Nanobody recognition of an (S)-ureidoglycine aminohydrolase cupin domain

The target, an alphaproteobacterial (S)-ureidoglycine aminohydrolase cupin domain-containing protein: MVGEPKHRTWNVEDDGEGTYAGLWESTPGEWRIEYDEWEFCHIISGEGTVTHDDGTTLRYGPGDAFVLRPGFRGTWRVDLTTRKHYVIRT

The starting nanobody: EVQLVESGGGQVETGGSLRLSCQASGSTSLIKEAAWFRQRPGKEREFVATILYEDDSATYGSSVKGRFTISRDNAKSTVYLQMNSLKPEDTAVYYCYARDDYSDSWGQGTQVTVSS

Computed backbone of the complex, before any changes:
């Protein structure tokens, strides 16, 4: 982990069957991510990069959308405070 | 909204130091976050440093960590980038960035040239 990113989550959906949706925010930093779930991300504001362990990178900015799928292993780097809407299925 | 003007750029020899300033004007009391980015010749703009106004915590790009320091002076509405141990690879146009909860702004940039 690089820096001291602060993560905040405002979950607005929990259907009791593994579906979650809400708003997430992180201040700048870098940390490892390991997904066993499916997550749709819609970036509201901020800039950063999501990097898979194979070196594939996705740079994101406001308005971008992407999906992280089960088995993803890599890092999330936030350069400017990031806010996103998310939908998660476990 | 805010307007941002960078200054302090110029030419310096390898190993030297420069301090960049970013003067903000307009609705400066609403600023939450400021940053420096740079664009090296032929490259895309890249992250250099970020400072959060809430607690003055700072984050740095890996190529500048340990050599550059971001700071601010609230009374002067100014954000600084202290650049030490400069290398030719630091040659770039440096851009100031600031945002509040509703909008963001970029400066026009200041040239830094590090000679051998």
């Amino acid at each position: 982990m690089v820096g001291e990113p602060k993560h905040r989550t405002w979950n607005v959906e929990d259907d009791g069957e593994g579906t979650y949706a809400g708003l997430w925010e992180s201040t700048p930093g870098e940390w490892r991510i390991e997904y066993d779930e499916w997550e749709f991300c819609h970036i509201i504001s901020g800039e950063g990069t999501v990097t898979h362990d194979d070196g594939t990178t996705l740079r994101y900015g406001p308005g971008d959308a992407f999906v992280l799928r089960p088995g993803f292993r890599g890092t999330w780097r936030v350069d400017l405070t990031t806010r996103k809407h998310y939908v998660i299925r476990t | 909204e805010v307007q941002l003007v960078e200054s302090g750029g110029g030419q310096v020899e390898t190993g030297g130091s420069l301090r960049l300033s970013c003067q903000a004007s307009g609705s400066t009391s609403l600023i939450k976050e400021a940053a420096w980015f740079r664009q090296r010749p032929g490259k895309e703009r890249e992250f250099v440093a970020t400072i959060l106004y809430e607690d003055d915590s700072a984050t740095y790009g890996s190529s500048v960590k340990g050599r550059f320091t971001i700071s601010r002076d609230n009374a002067k509405s100014t954000v600084y980038l202290q650049m030490n141990s400069l290398k030719p690879e630091d040659t770039a146009v440096y851009y100031c960035y600031a945002r509040d909860d509703y909008s963001d702004s970029w400066g026009q940039g200041t040239q830094v040239t590090v000679s051998s």

The site combines the target's strand residues Asp79 and Leu80 with its loop residues Thr27, Pro28 and Thr81. The binder's CDR2 covers Thr27 and Pro28, while CDR1, CDR3 and framework side chains gather around Asp79 to Thr81. A salt bridge joins binder Glu44 to target Arg59. All structures and binding effects described here are computed, not measured. Numbering is sequential along each chain, with no antibody scheme. Each candidate carries one binder edit and is compared with the parent sequence, the best design up to that point.

1. Ala35Phe, in CDR1, makes the candidate far inferior by the score. The alanine only grazes target Leu80, and with phenylalanine the complex cannot be modelled reliably. A ring might seem a natural partner for leucine, but there is probably too little room for one.

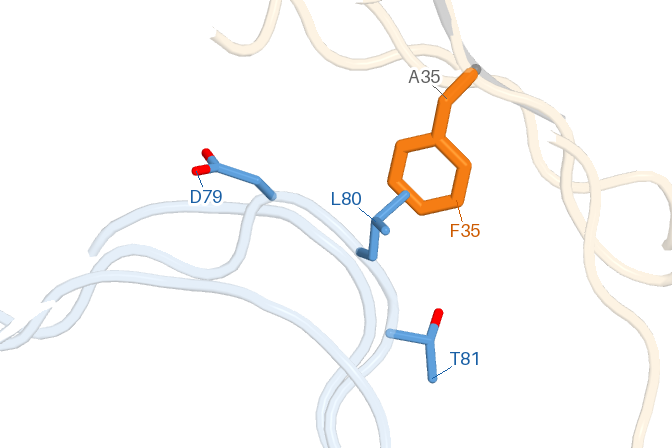
Ala35Phe overlaid on the parent's pose near target Asp79, Leu80 and Thr81, with the old side chain gray, the new one orange and target residues blue. Only one of the repeated predictions is pictured each time, with dashes for its possible hydrogen bonds; a bond that most other predictions lack is treated as absent in the text.

2. With Leu52Phe, in CDR2, predicted affinity is much lower. The leucine rests against target Thr27 and Pro28, whereas the phenylalanine candidate has no dependable binding geometry. Both side chains are hydrophobic, so the ring's size and flat shape are the likely difficulty.

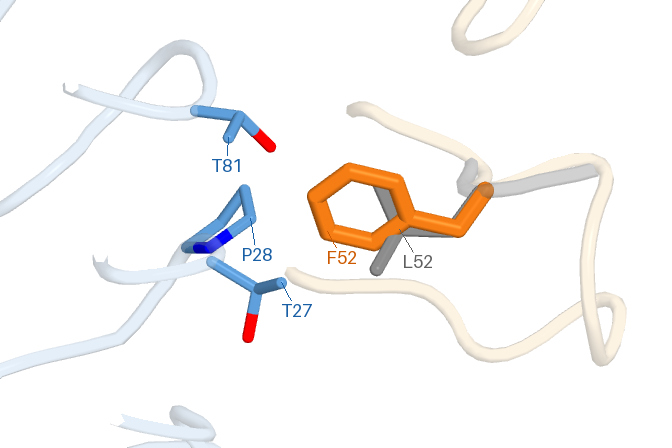
Leu52Phe overlaid on the parent's pose near target Thr27, Pro28 and Thr81.

3. Arg99Thr, in CDR3, is inferior by the score. The arginine lies against target Thr81, but threonine makes no persistent contact with the target, perhaps because it is too short.

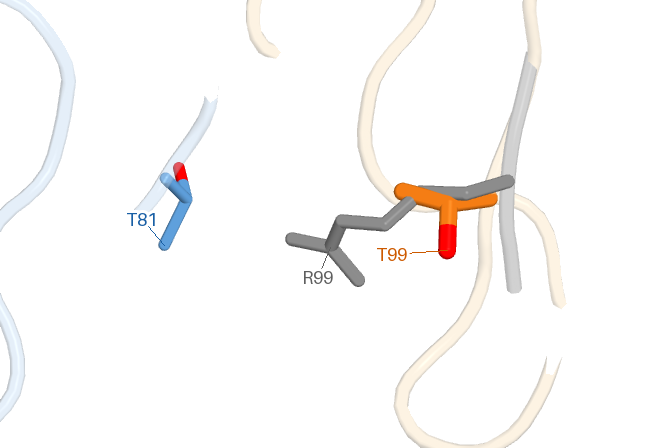
Arg99Thr beside target Thr81.

4. Asp55Ala, in CDR2, leaves predicted affinity essentially unchanged. The aspartate just brushes target Lys6, and alanine gives up that contact. Although the charges are complementary, so marginal a pairing appears to contribute little.

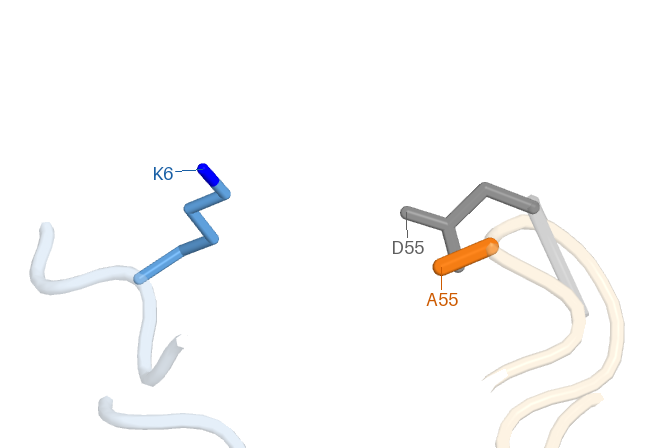
Asp55Ala beside target Lys6.

5. For Thr50Met, in CDR2, predicted affinity is far lower. The threonine both contacts target Pro28 and hydrogen-bonds to the backbone of target Asp79. Methionine is longer and lacks the hydroxyl, and either difference could explain why no credible docking emerges.

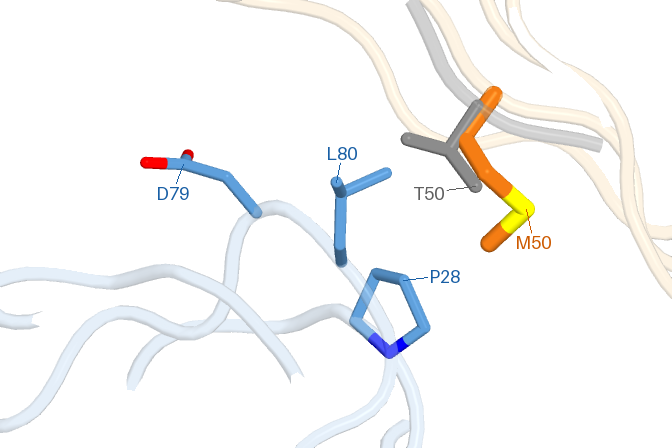
Thr50Met among target Pro28, Asp79 and Leu80.

6. Arg99Leu is markedly inferior by the score. The arginine's contact with target Thr81 gives way to a complex of uncertain arrangement. A branched hydrocarbon seems a poor substitute for a long, charged side chain here.

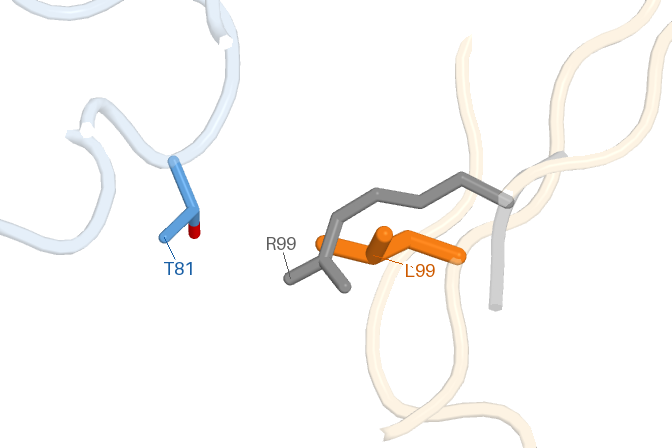
Arg99Leu beside target Thr81.

7. Asp55Tyr is level with the parent sequence by the score. Tyrosine lies against target Lys6, which aspartate scarcely reaches, yet the added contact brings no benefit. Since alanine is also tolerated, this position is probably peripheral.

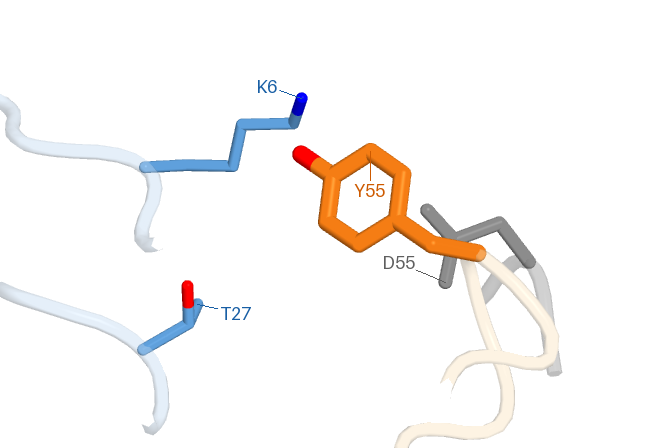
Asp55Tyr near target Lys6 and Thr27.

8. Tyr97Arg, in CDR3, gives a much lower predicted affinity. The tyrosine presses against target Leu80, while the arginine candidate cannot be placed on the target with confidence. A flexible, charged group is presumably a poor cover for the leucine's nonpolar surface.

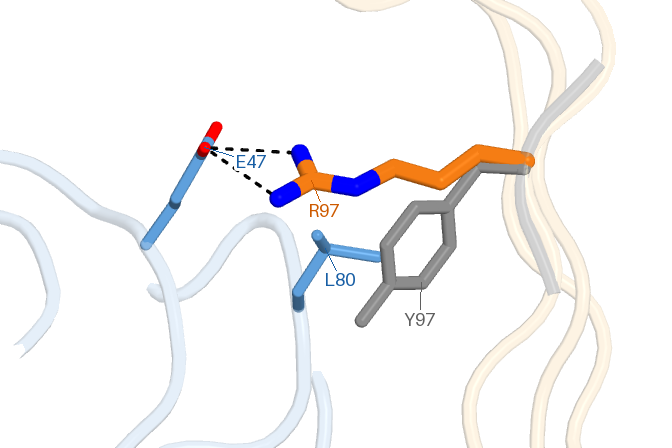
Tyr97Arg near target Glu47 and Leu80.

9. Thr59Tyr, in CDR2, is superior by the score. Threonine meets only target Pro28, whereas tyrosine extends across Pro28 and Gly29. Aromatic rings sit well against proline and the exposed backbone of glycine, which plausibly explains the gain. This candidate becomes the parent sequence.

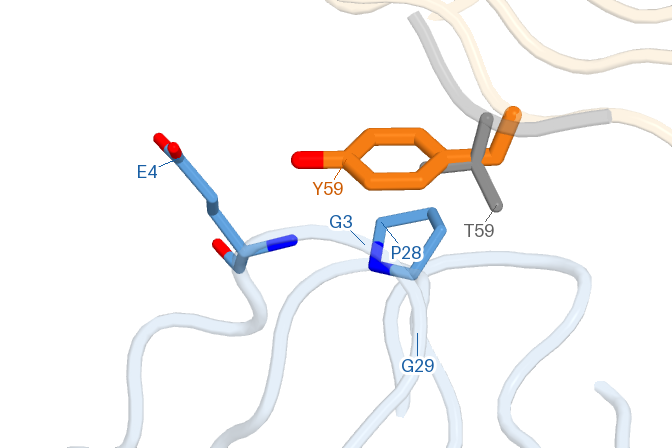
Thr59Tyr near target Gly3, Glu4, Pro28 and Gly29.

10. With Tyr97His, the candidate is far inferior by the score. Histidine still contacts target Leu80, but two interactions of the current parent disappear: binder Phe37 leaves target Glu47, and the backbone of binder Arg45 loses its hydrogen bond to target Arg59. Taken with the arginine result, this suggests that tyrosine's broad, mostly nonpolar ring helps seat the framework.

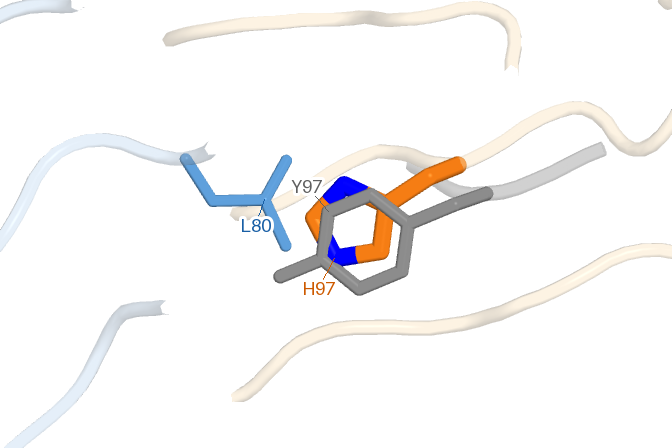
Tyr97His beside target Leu80.

11. Tyr59Phe gives a higher predicted affinity. The ring keeps target Pro28 and Gly29 and now also reaches target Val2 and Arg77. Without a hydroxyl to accommodate, it may settle more closely among these residues. The edit is carried forward in the new parent sequence.

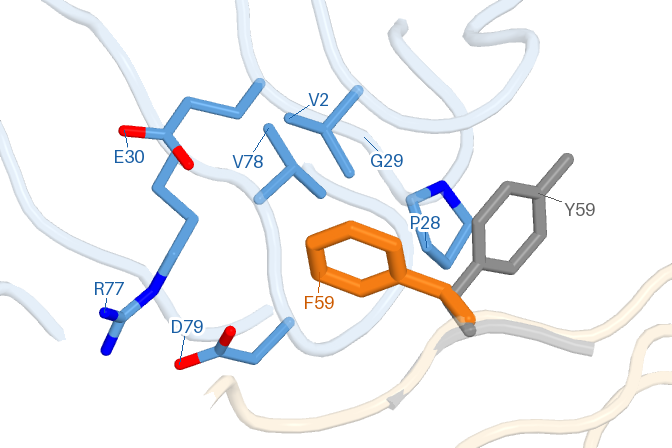
Tyr59Phe among target Val2, Pro28, Gly29 and Arg77.

12. Predicted affinity is far lower for Thr50Arg. Threonine's contact with target Pro28 and its hydrogen bond to the target Asp79 backbone are replaced by no trustworthy arrangement. Arginine could in principle pair with aspartate, but like methionine it is probably too long for this space.

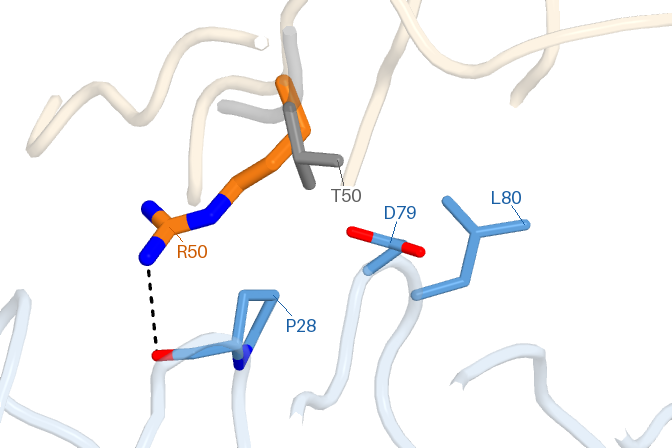
Thr50Arg among target Pro28, Asp79 and Leu80.

13. Glu33Phe, in CDR1, is inferior by the score, and by a wide margin. The glutamate lies against target Leu80 and Thr81 and hydrogen-bonds to both the backbone and side chain of Thr81. Phenylalanine can make neither bond and adds bulk, which may be why its placement is unresolved.

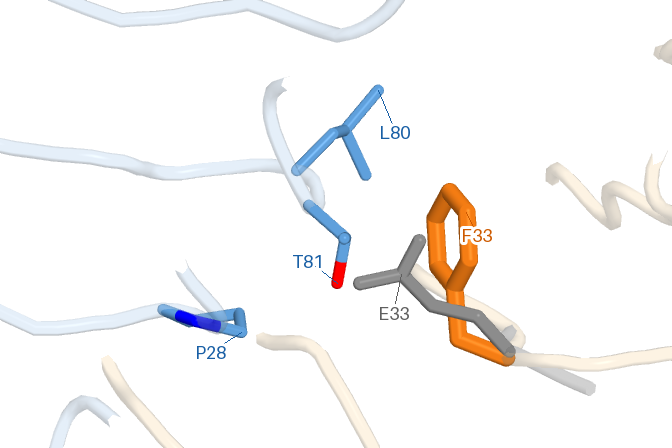
Glu33Phe overlaid on the parent's pose near target Pro28, Leu80 and Thr81.

14. Phe59Asn lowers predicted affinity. Of the ring's partners on the target, Val2, Pro28, Gly29 and Arg77, asparagine retains only Pro28. Binder Thr50 also loses its hydrogen bond to the target Asp79 backbone. Like the original threonine, a small polar residue appears unable to span this patch.

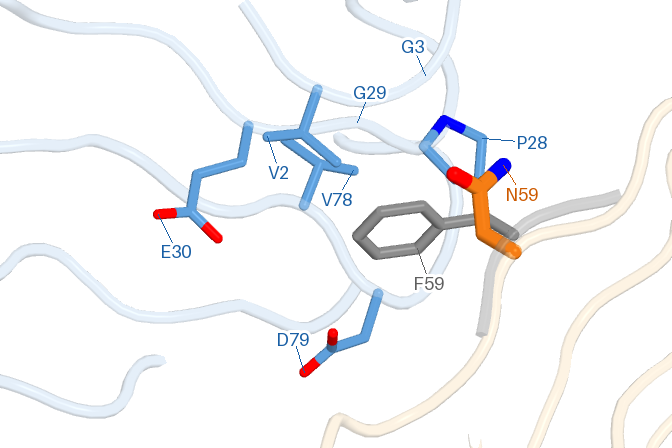
Phe59Asn near target Val2, Pro28, Gly29 and Asp79.

15. Leu52Ile makes no appreciable difference to predicted affinity. Isoleucine keeps the contact with target Pro28 but not that with Thr27. An aliphatic group of this size against the proline seems sufficient, and the parent sequence keeps its leucine.

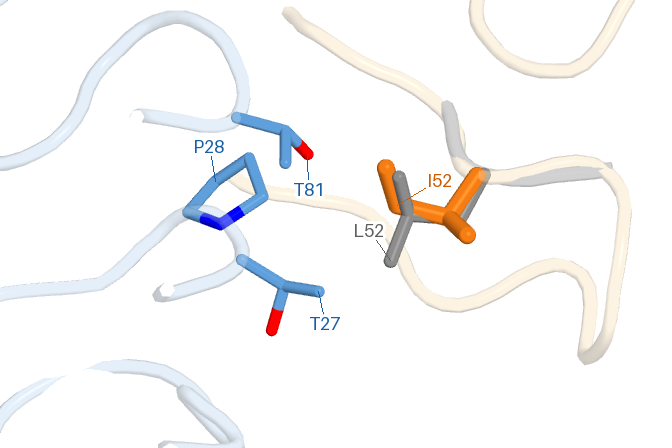
Leu52Ile near target Thr27, Pro28 and Thr81.

16. Leu52Asn is inferior by the score. Asparagine loses target Pro28 and only skims Thr27. Alongside the isoleucine and phenylalanine results, this points to a need for a medium-sized nonpolar side chain against the proline.

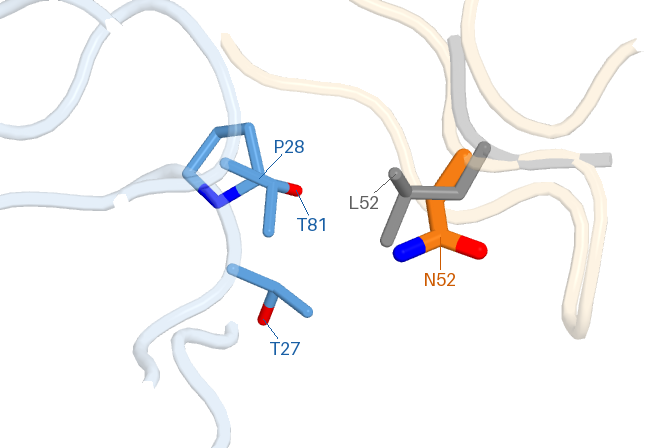
Leu52Asn near target Thr27, Pro28 and Thr81.

17. Under Arg99Pro, predicted affinity is much lower. In this parent the arginine only grazes target Thr81. Proline contacts target Leu80, as binder Ala35 now does, but binder Thr50 leaves target Pro28, binder Phe59 leaves target Val2, and the parent's salt bridge from binder Asp55 to target Lys6 breaks. Proline's constrained backbone may shift the binder at the expense of CDR2.

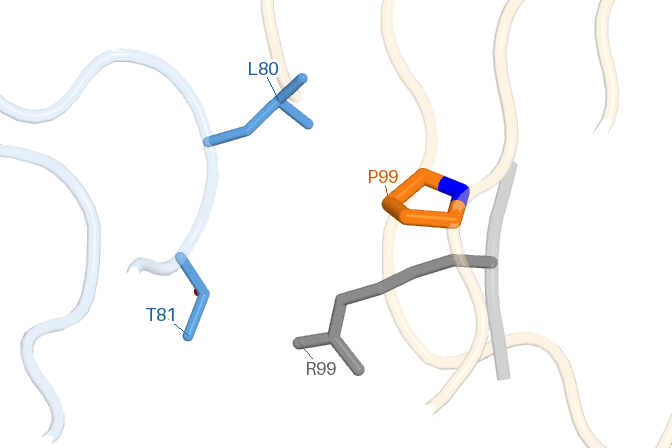
Arg99Pro near target Leu80 and Thr81.

18. Arg99Gln yields a candidate inferior by the score. Glutamine lightly touches target Ser45 and Thr81, and the backbone of binder Arg45 loses its hydrogen bond to target Arg59. Arginine outperforms every replacement tried at position 99, a preference its own slight contact does not explain.

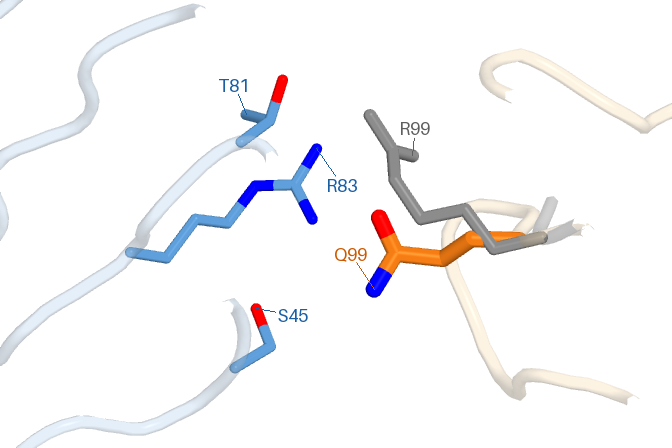
Arg99Gln near target Ser45, Thr81 and Arg83.

19. With Glu33Gln, predicted affinity is lower. Glutamine retains target Leu80 and the hydrogen bond to the Thr81 backbone, but loses the packing and side-chain bond with Thr81. Binder Arg99 gains hydrogen bonds to target Ser45 and the Thr81 backbone, while binder Thr50 loses its bond to the target Asp79 backbone. The carboxylate, with two accepting oxygens, appears to suit Thr81 better than either an amide or a ring.

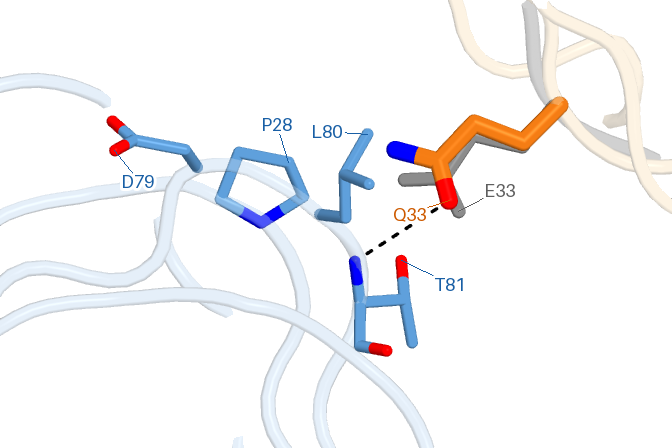
Glu33Gln near target Pro28, Asp79, Leu80 and Thr81.

The best design is candidate 11: EVQLVESGGGQVETGGSLRLSCQASGSTSLIKEAAWFRQRPGKEREFVATILYEDDSAFYGSSVKGRFTISRDNAKSTVYLQMNSLKPEDTAVYYCYARDDYSDSWGQGTQVTVSS

It differs from the start only by Thr59Phe, reached through tyrosine. Its predicted affinity is far higher than that of the starting nanobody, and its interface is modelled with moderate confidence.

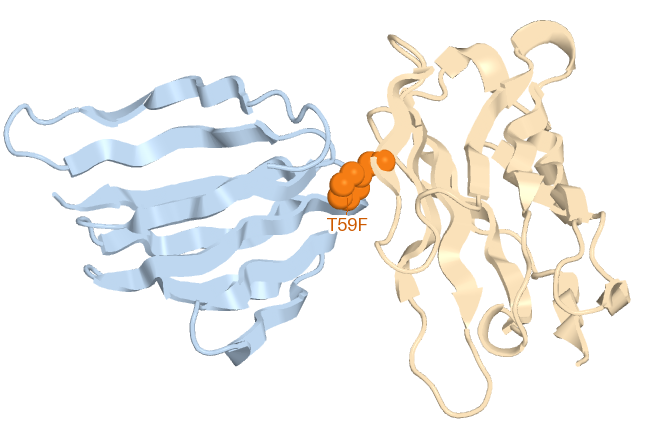
The final complex, with the target pale blue, the binder pale orange and the changed side chain, Phe59, as orange spheres.

For this target, the predictions favor nonpolar cover of Pro28 and Leu80, with closely fitted hydrogen bonds beside them. Around target Pro28, binder position 59 does best with an aromatic ring, especially phenylalanine, while position 52 takes leucine or isoleucine. Position 50 favors the compact threonine that bonds to the target Asp79 backbone. Around target Leu80 and Thr81, the preferred binder residues are Tyr97, a small Ala35 and the doubly hydrogen-bonded Glu33. Arg99 is worth keeping despite its sparse contact, whereas position 55 appears permissive.

The framework completes the modelled interface, although it is untested by edits: binder Phe37 meets target Glu47 and Leu80, binder Phe47 meets target Asp79, and binder Glu44 and Arg45 form salt bridges with target Arg59 and Glu47, respectively.

The predictions disfavor bulky rings at binder positions 33, 35 and 52, long side chains at 50, small polar ones at 52 and 59, and arginine or histidine at 97. They also argue against an amide at 33 and against replacing Arg99, above all with leucine or proline.